Reshaping a minibinder for a Triticeae zinc finger protein

We start with a 70-residue minibinder that lays two helices and their connecting loop against a GRF-type zinc finger domain-containing protein from Triticeae.

The starting design: SLIRRIRRLIRRIRRLLARAQRALAAVIAAGAPPDAPPGKPGSESPARRVRDYTETIRILERLLVEEENA

The target: MSASSSSHGCGRPFIPLIDCPGACGSFVMKHVSSTEDHPGWVYYRCPSHGNGCNFWHWEREYVAILVNKKFLTGANVVDAIGWSEDRREELERHNEQRRSKDEIY

In silico complex, binder last:
């Protein structure tokens, strides 16, 4: 099975989807969280999660897995880490501003 | 040129390393408890953040050594 790159809306670092390391026969899938605690955060999970597979990681953790498994090397590592860090910081700033206003009210 | 590309890559690695080091220090200064194992999917505990930044720093340090020795 081949890796495929996915990116949503804001540029295009190479973050491939891999076969689930748990050997469940599925590709890992990219998701965007809609929970109040982490709205907009990207995570990657096996479609069989909860059915014999427990692969589930926030994007930065997933990038580290790709690096350690050698799916990302060289400049692609820097691009992926930089992208995911910039995205997390922006989402955290947005959420902090929202929570600060909620505290006032 | 290749040399200039490598130098730019090293500078980018150093910038990201400094960012990750600052982020780790900030989580520790906020009193991140050594409380939870990595635990449940979907959680984002301070302990998990510490582990994540530590791993990112390790990866970037290794990459920096590799590029400087190239």
């Amino acid at each position: 099975m081949s890796a495929s790159s996915s990116s949503h809306g804001c540029g295009r670092p190479f973050i491939p989807l891999i076969d689930c390391p748990g050997a469940c026969g599925s590709f890992v899938m990219k998701h965007v969280s809609s929970t109040e605690d982490h709205p907009g955060w990207v995570y990657y999970r096996c479609p069989s999660h909860g059915n014999g597979c427990n692969f589930w990681h926030w994007e930065r953790e997933y990038v580290a897995i790709l690096v350690n498994k050698k799916f990302l090397t060289g400049a692609n590592v820097v691009d992926a880490i930089g992208w995911s860090e910039d995205r997390r910081e922006e989402l955290e700033r947005h959420n902090e501003q929202r929570r600060s206003k909620d505290e006032i009210y | 040129s290749l040399i200039r590309r490598i130098r730019r890559l090293i500078r980018r690695i150093r910038r990201l390393l400094a960012r990750a080091q600052r982020a780790l220090a900030a989580v520790i200064a906020a009193g991140a408890p050594p409380d939870a194992p990595p635990g449940k999917p979907g959680s984002e505990s301070p302990a998990r953040r510490v582990r994540d930044y530590t791993e990112t720093i390790r990866i970037l340090e290794r990459l920096l050594v590799e590029e400087e020795n190239a």

Every structure and outcome here is a computed view of the interface, not a laboratory measurement.

The binder's first helix rests L9, I13 and L16 around target V78. Its loop meets target W41, W56 and W58, and its second helix reaches target R60, A64, V67 and I81. This is our reference until a candidate beats it.

We begin with I to V at position 59, which is predicted to destabilize the complex greatly. In the second helix, the shorter valine keeps target V67 but loses A64, and the binder's loop lets go of target H38 and W41.

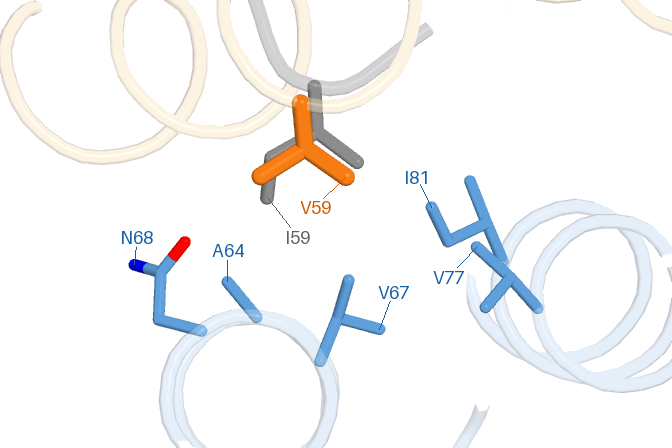
I to V at position 59 near target A64 and V67, with the old side chain gray, the new one orange and target residues blue. Only one of the repeated predictions is pictured each time, with dashes for its possible hydrogen bonds; the text goes by what most predictions agree on, which may be fewer bonds.

After E to Y at position 55, modelled binding moves sharply downward. This second-helix residue trades a hydrogen bond with target N68 for contact with A64, perhaps a poor exchange.

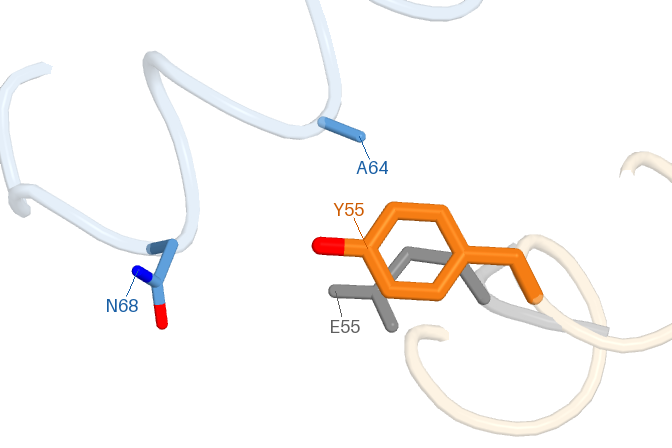
E to Y at position 55, with target A64 and N68.

Changing L to G at position 9 produces weaker predicted binding. Leucine covers target A75 and V78, whereas glycine has no side chain to offer them and may also loosen the first helix.

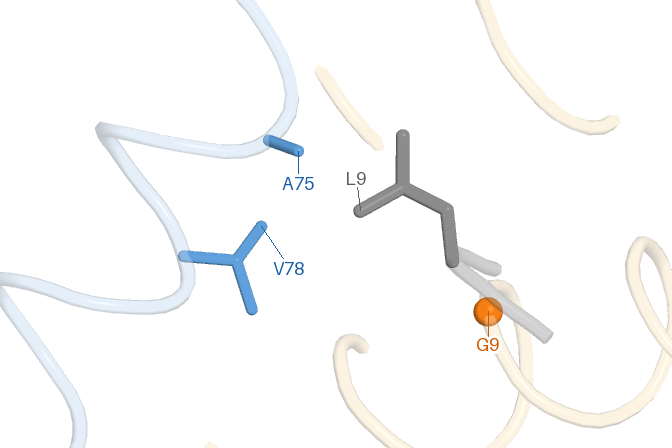
L to G at position 9, with target A75 and V78.

With Y to N at position 53 and E to L at position 55, the candidate likely ranks below the reference. Tyrosine's hydrogen bond and packing with target R60 dwindle to a graze, while leucine meets target A64 instead of N68. We cannot separate the two effects.

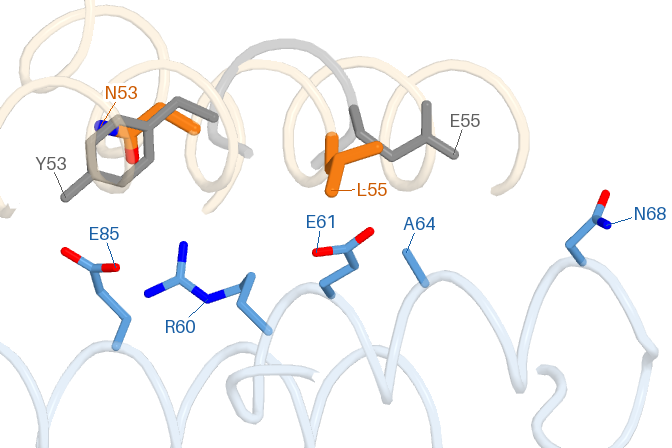
Y to N at position 53 and E to L at position 55, with target R60, A64 and N68.

Following L to K at position 16 and E to R at position 55, the complex shows improved predicted binding. Position 16 leaves target V78, I81 and G82 for salt bridges with E85 and E89, natural partners for lysine. Arginine keeps the hydrogen bond to target N68. The binder shifts, bringing its L2 onto target A75 and its R5 onto target V78 and D79. Both changes carry forward.

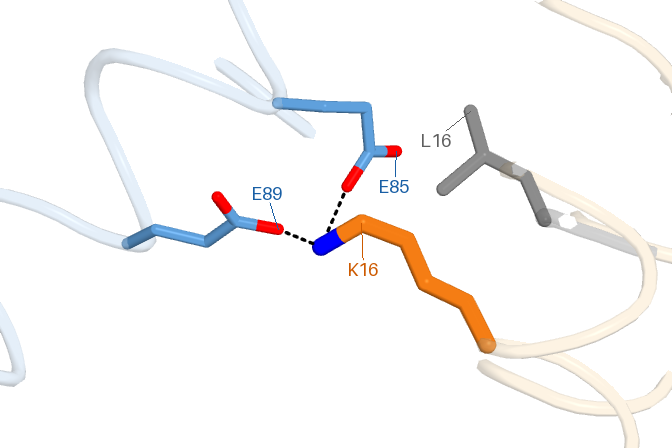
L to K at position 16, with target E85 and E89 and the old binder overlaid on the new pose.

Next, E to N at position 44 is predicted to destabilize the complex severely. In the new reference, this loop glutamate bridges target R60 and R88. Neutral asparagine only brushes target E92 and the pose shifts, suggesting that the charge anchors the loop.

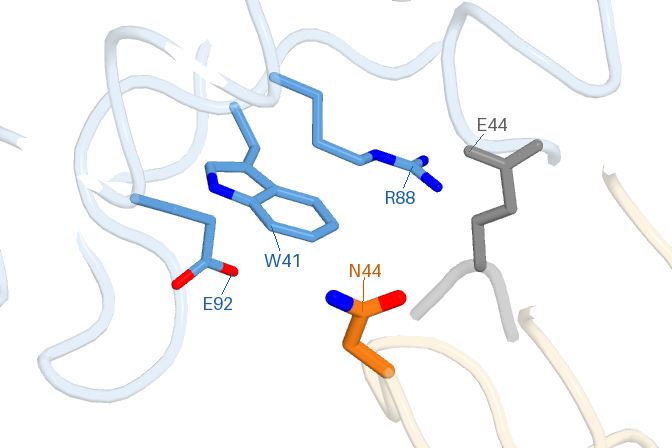
E to N at position 44, with target W41, R88 and E92.

With E to W at position 44, computed binding moves downward. In a different pose, tryptophan lies against target R88 and hydrogen-bonds to E92. Its broad ring apparently cannot make up for the missing salt bridges.

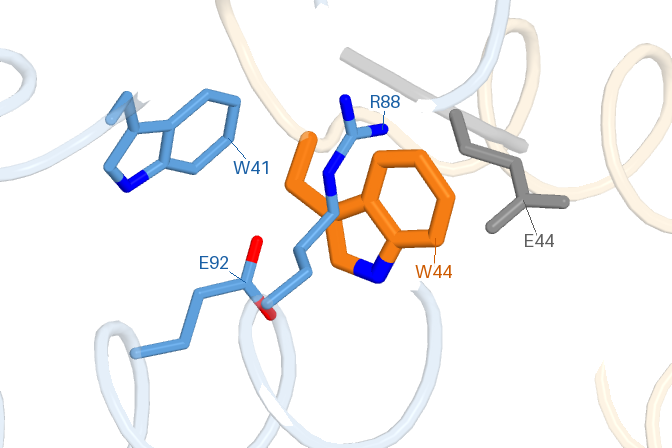
E to W at position 44, with target W41, R88 and E92.

Changing R to D at position 55 produces much weaker predicted binding. The hydrogen bond to target N68 disappears, and the binder sits differently, with aspartate skimming target R60 and A64. A short acid may lack the reach this site needs.

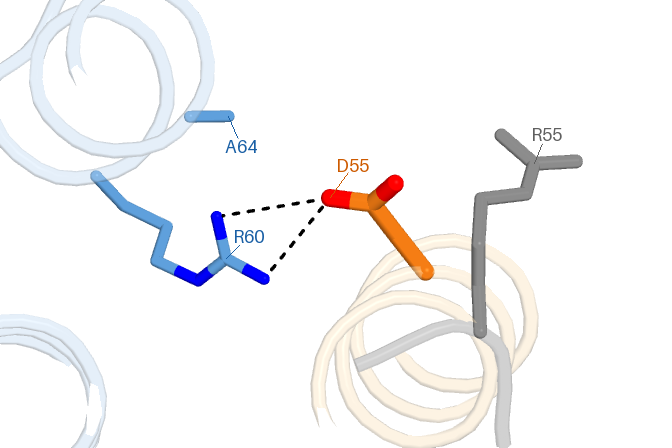
R to D at position 55, with target R60 and A64.

With Y to L at position 53, the candidate likely ranks alongside the reference. Tyrosine hydrogen-bonds to target R60 and E85, while leucine, in a different pose, finds no lasting partner. The contacts do not explain the tie, and we keep tyrosine.

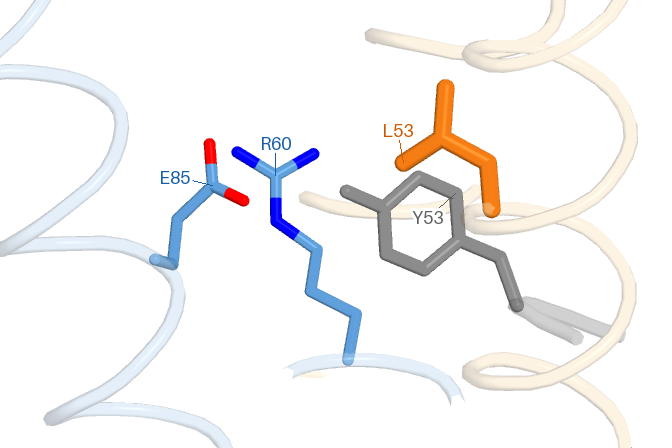
Y to L at position 53, with target R60 and E85.

Following I to V at position 59, now on the current reference, the complex shows improved predicted binding. Either residue touches target V67, and binder R12 loses its packing against target E85, so the contacts offer no clear reason. This time, though, isoleucine has no contact with target A64 to lose, which may be why the earlier penalty is absent. Valine carries forward.

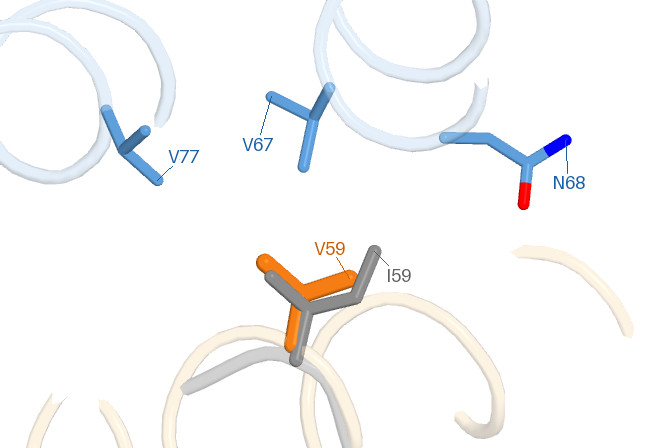
I to V at position 59, with target V67, N68 and V77.

Changing R to L at position 55 is expected to destabilize the complex. Arginine now only grazes target N68, and leucine holds nothing steadily. So small a difference explains little, though positive charge may help near this acidic target surface.

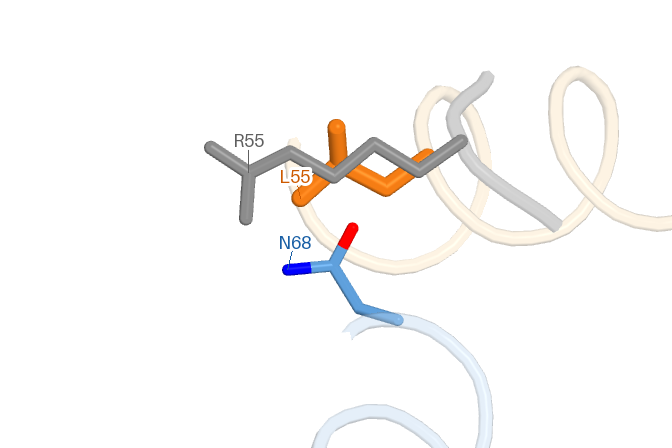
R to L at position 55, with target N68.

After I to K at position 13, modelled binding falls steeply. On the first helix, packing against target E85 becomes a salt bridge, but binder Y53 loses its hold on that glutamate and binder L2 leaves target A75. The new charge pair seems to disturb its surroundings.

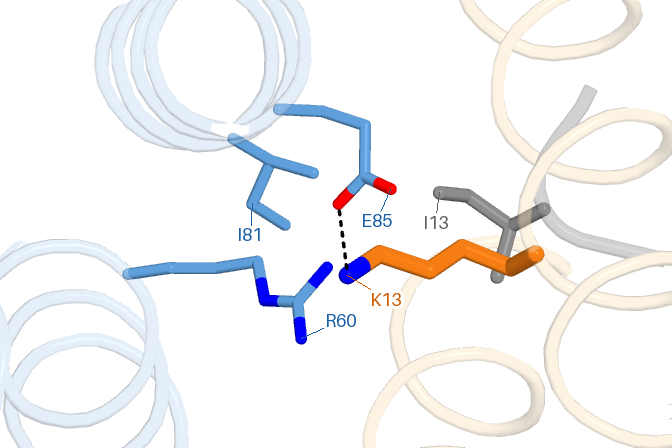
I to K at position 13, with target R60, I81 and E85.

Together, E to Q at position 44 and V to I at position 59 produce far weaker predicted binding. In a different pose, glutamine rests on target E92 without the bridges to R60 and R88, and isoleucine meets target A64 and I81 instead of V67. Either change could contribute.

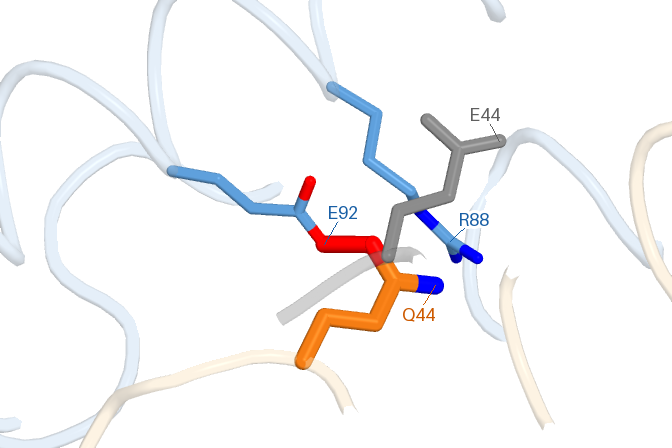
E to Q at position 44, with target R88 and E92.

With I to D at position 6, the candidate likely ranks far below the reference. Isoleucine makes only glancing contact with target V78, and the candidate cannot be placed reliably, so we have no new contacts to read. Aspartate might unsettle the first helix itself.

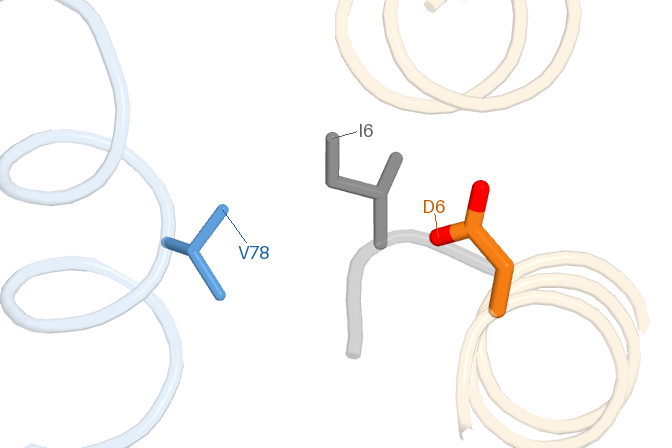
I to D at position 6, laid onto the earlier pose beside target V78.

Following K to L at position 16, the complex shows greatly impaired predicted binding. The bridges to target E85 and E89 vanish, leucine returns to target I81 and G82, and the first helix slips back toward its starting contacts. This reversal isolates the lysine and suggests that it holds the shifted pose.

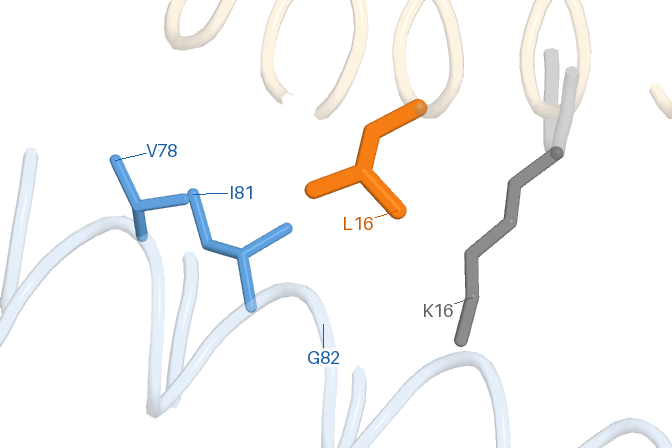
K to L at position 16, with target V78, I81 and G82.

Combining L to F at position 9 with V to L at position 59 is predicted to destabilize the complex strongly. Phenylalanine keeps target I81 but swaps V78 for G82, while leucine adds target A64 to V67. Binder R5 also loses target V78. Extra bulk at either site may be responsible.

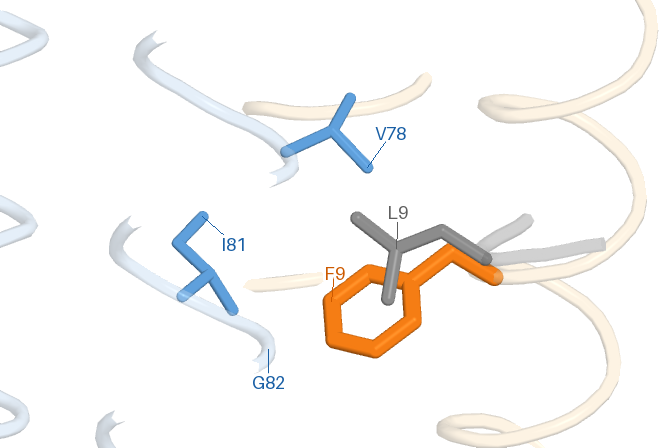
L to F at position 9, with target V78, I81 and G82.

After D to S at position 52, computed binding moves upward. On the second helix, a salt bridge to target R60 becomes a hydrogen bond. In the binder's loop, S43 gains a backbone hydrogen bond to target W58, and E44 settles against target W41. A small neutral residue may let the loop sit better, and serine is kept.

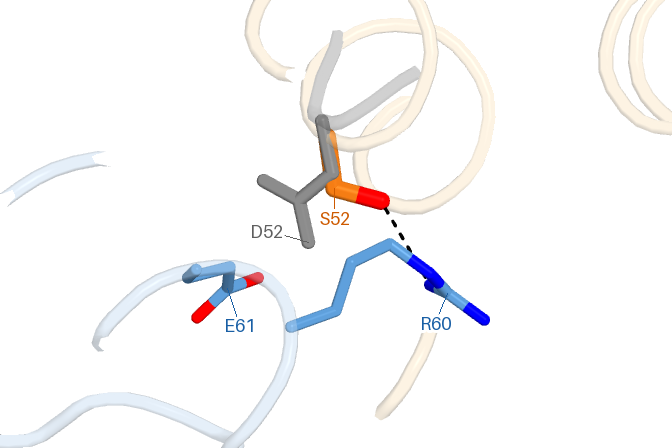
D to S at position 52, with target R60 and E61.

The best design therefore carries K16, S52, R55 and V59. It is predicted to bind far better than the start, with a confidently modelled interface.

Its sequence: SLIRRIRRLIRRIRRKLARAQRALAAVIAAGAPPDAPPGKPGSESPARRVRSYTRTIRVLERLLVEEENA

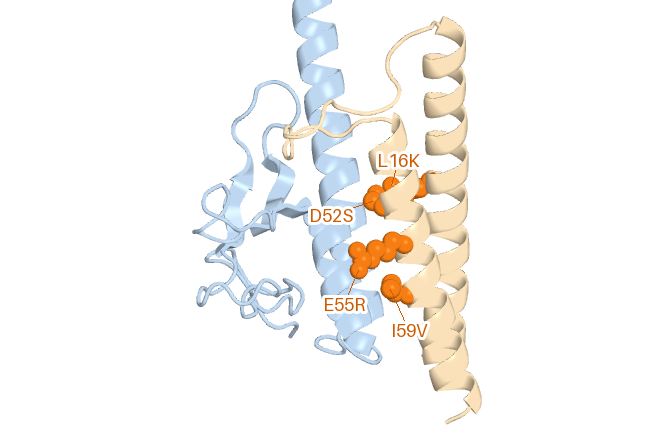
The whole final complex, with the target pale blue, the binder pale orange and side chains that differ from the start as orange spheres.

So what does this target want? The predictions favor well-placed charges: a lysine at binder position 16 for target E85 and E89, and a glutamate at binder position 44 for target R60 and R88. They favor modest hydrophobic side chains, with binder L9 on target V78 and I81, and binder V59 on target A64 and V67, although valine helps only once K16 and R55 are present. At binder position 52 they prefer serine to aspartate facing target R60, and at position 55 they prefer arginine to leucine or aspartate.

On the binder, the predictions argue against removing the charge at 16 or 44, introducing aspartate at 6 or lysine at 13, stripping the side chain from 9, or enlarging 9 and 59 together. When the pose shifts, a change rejected earlier can deserve another look.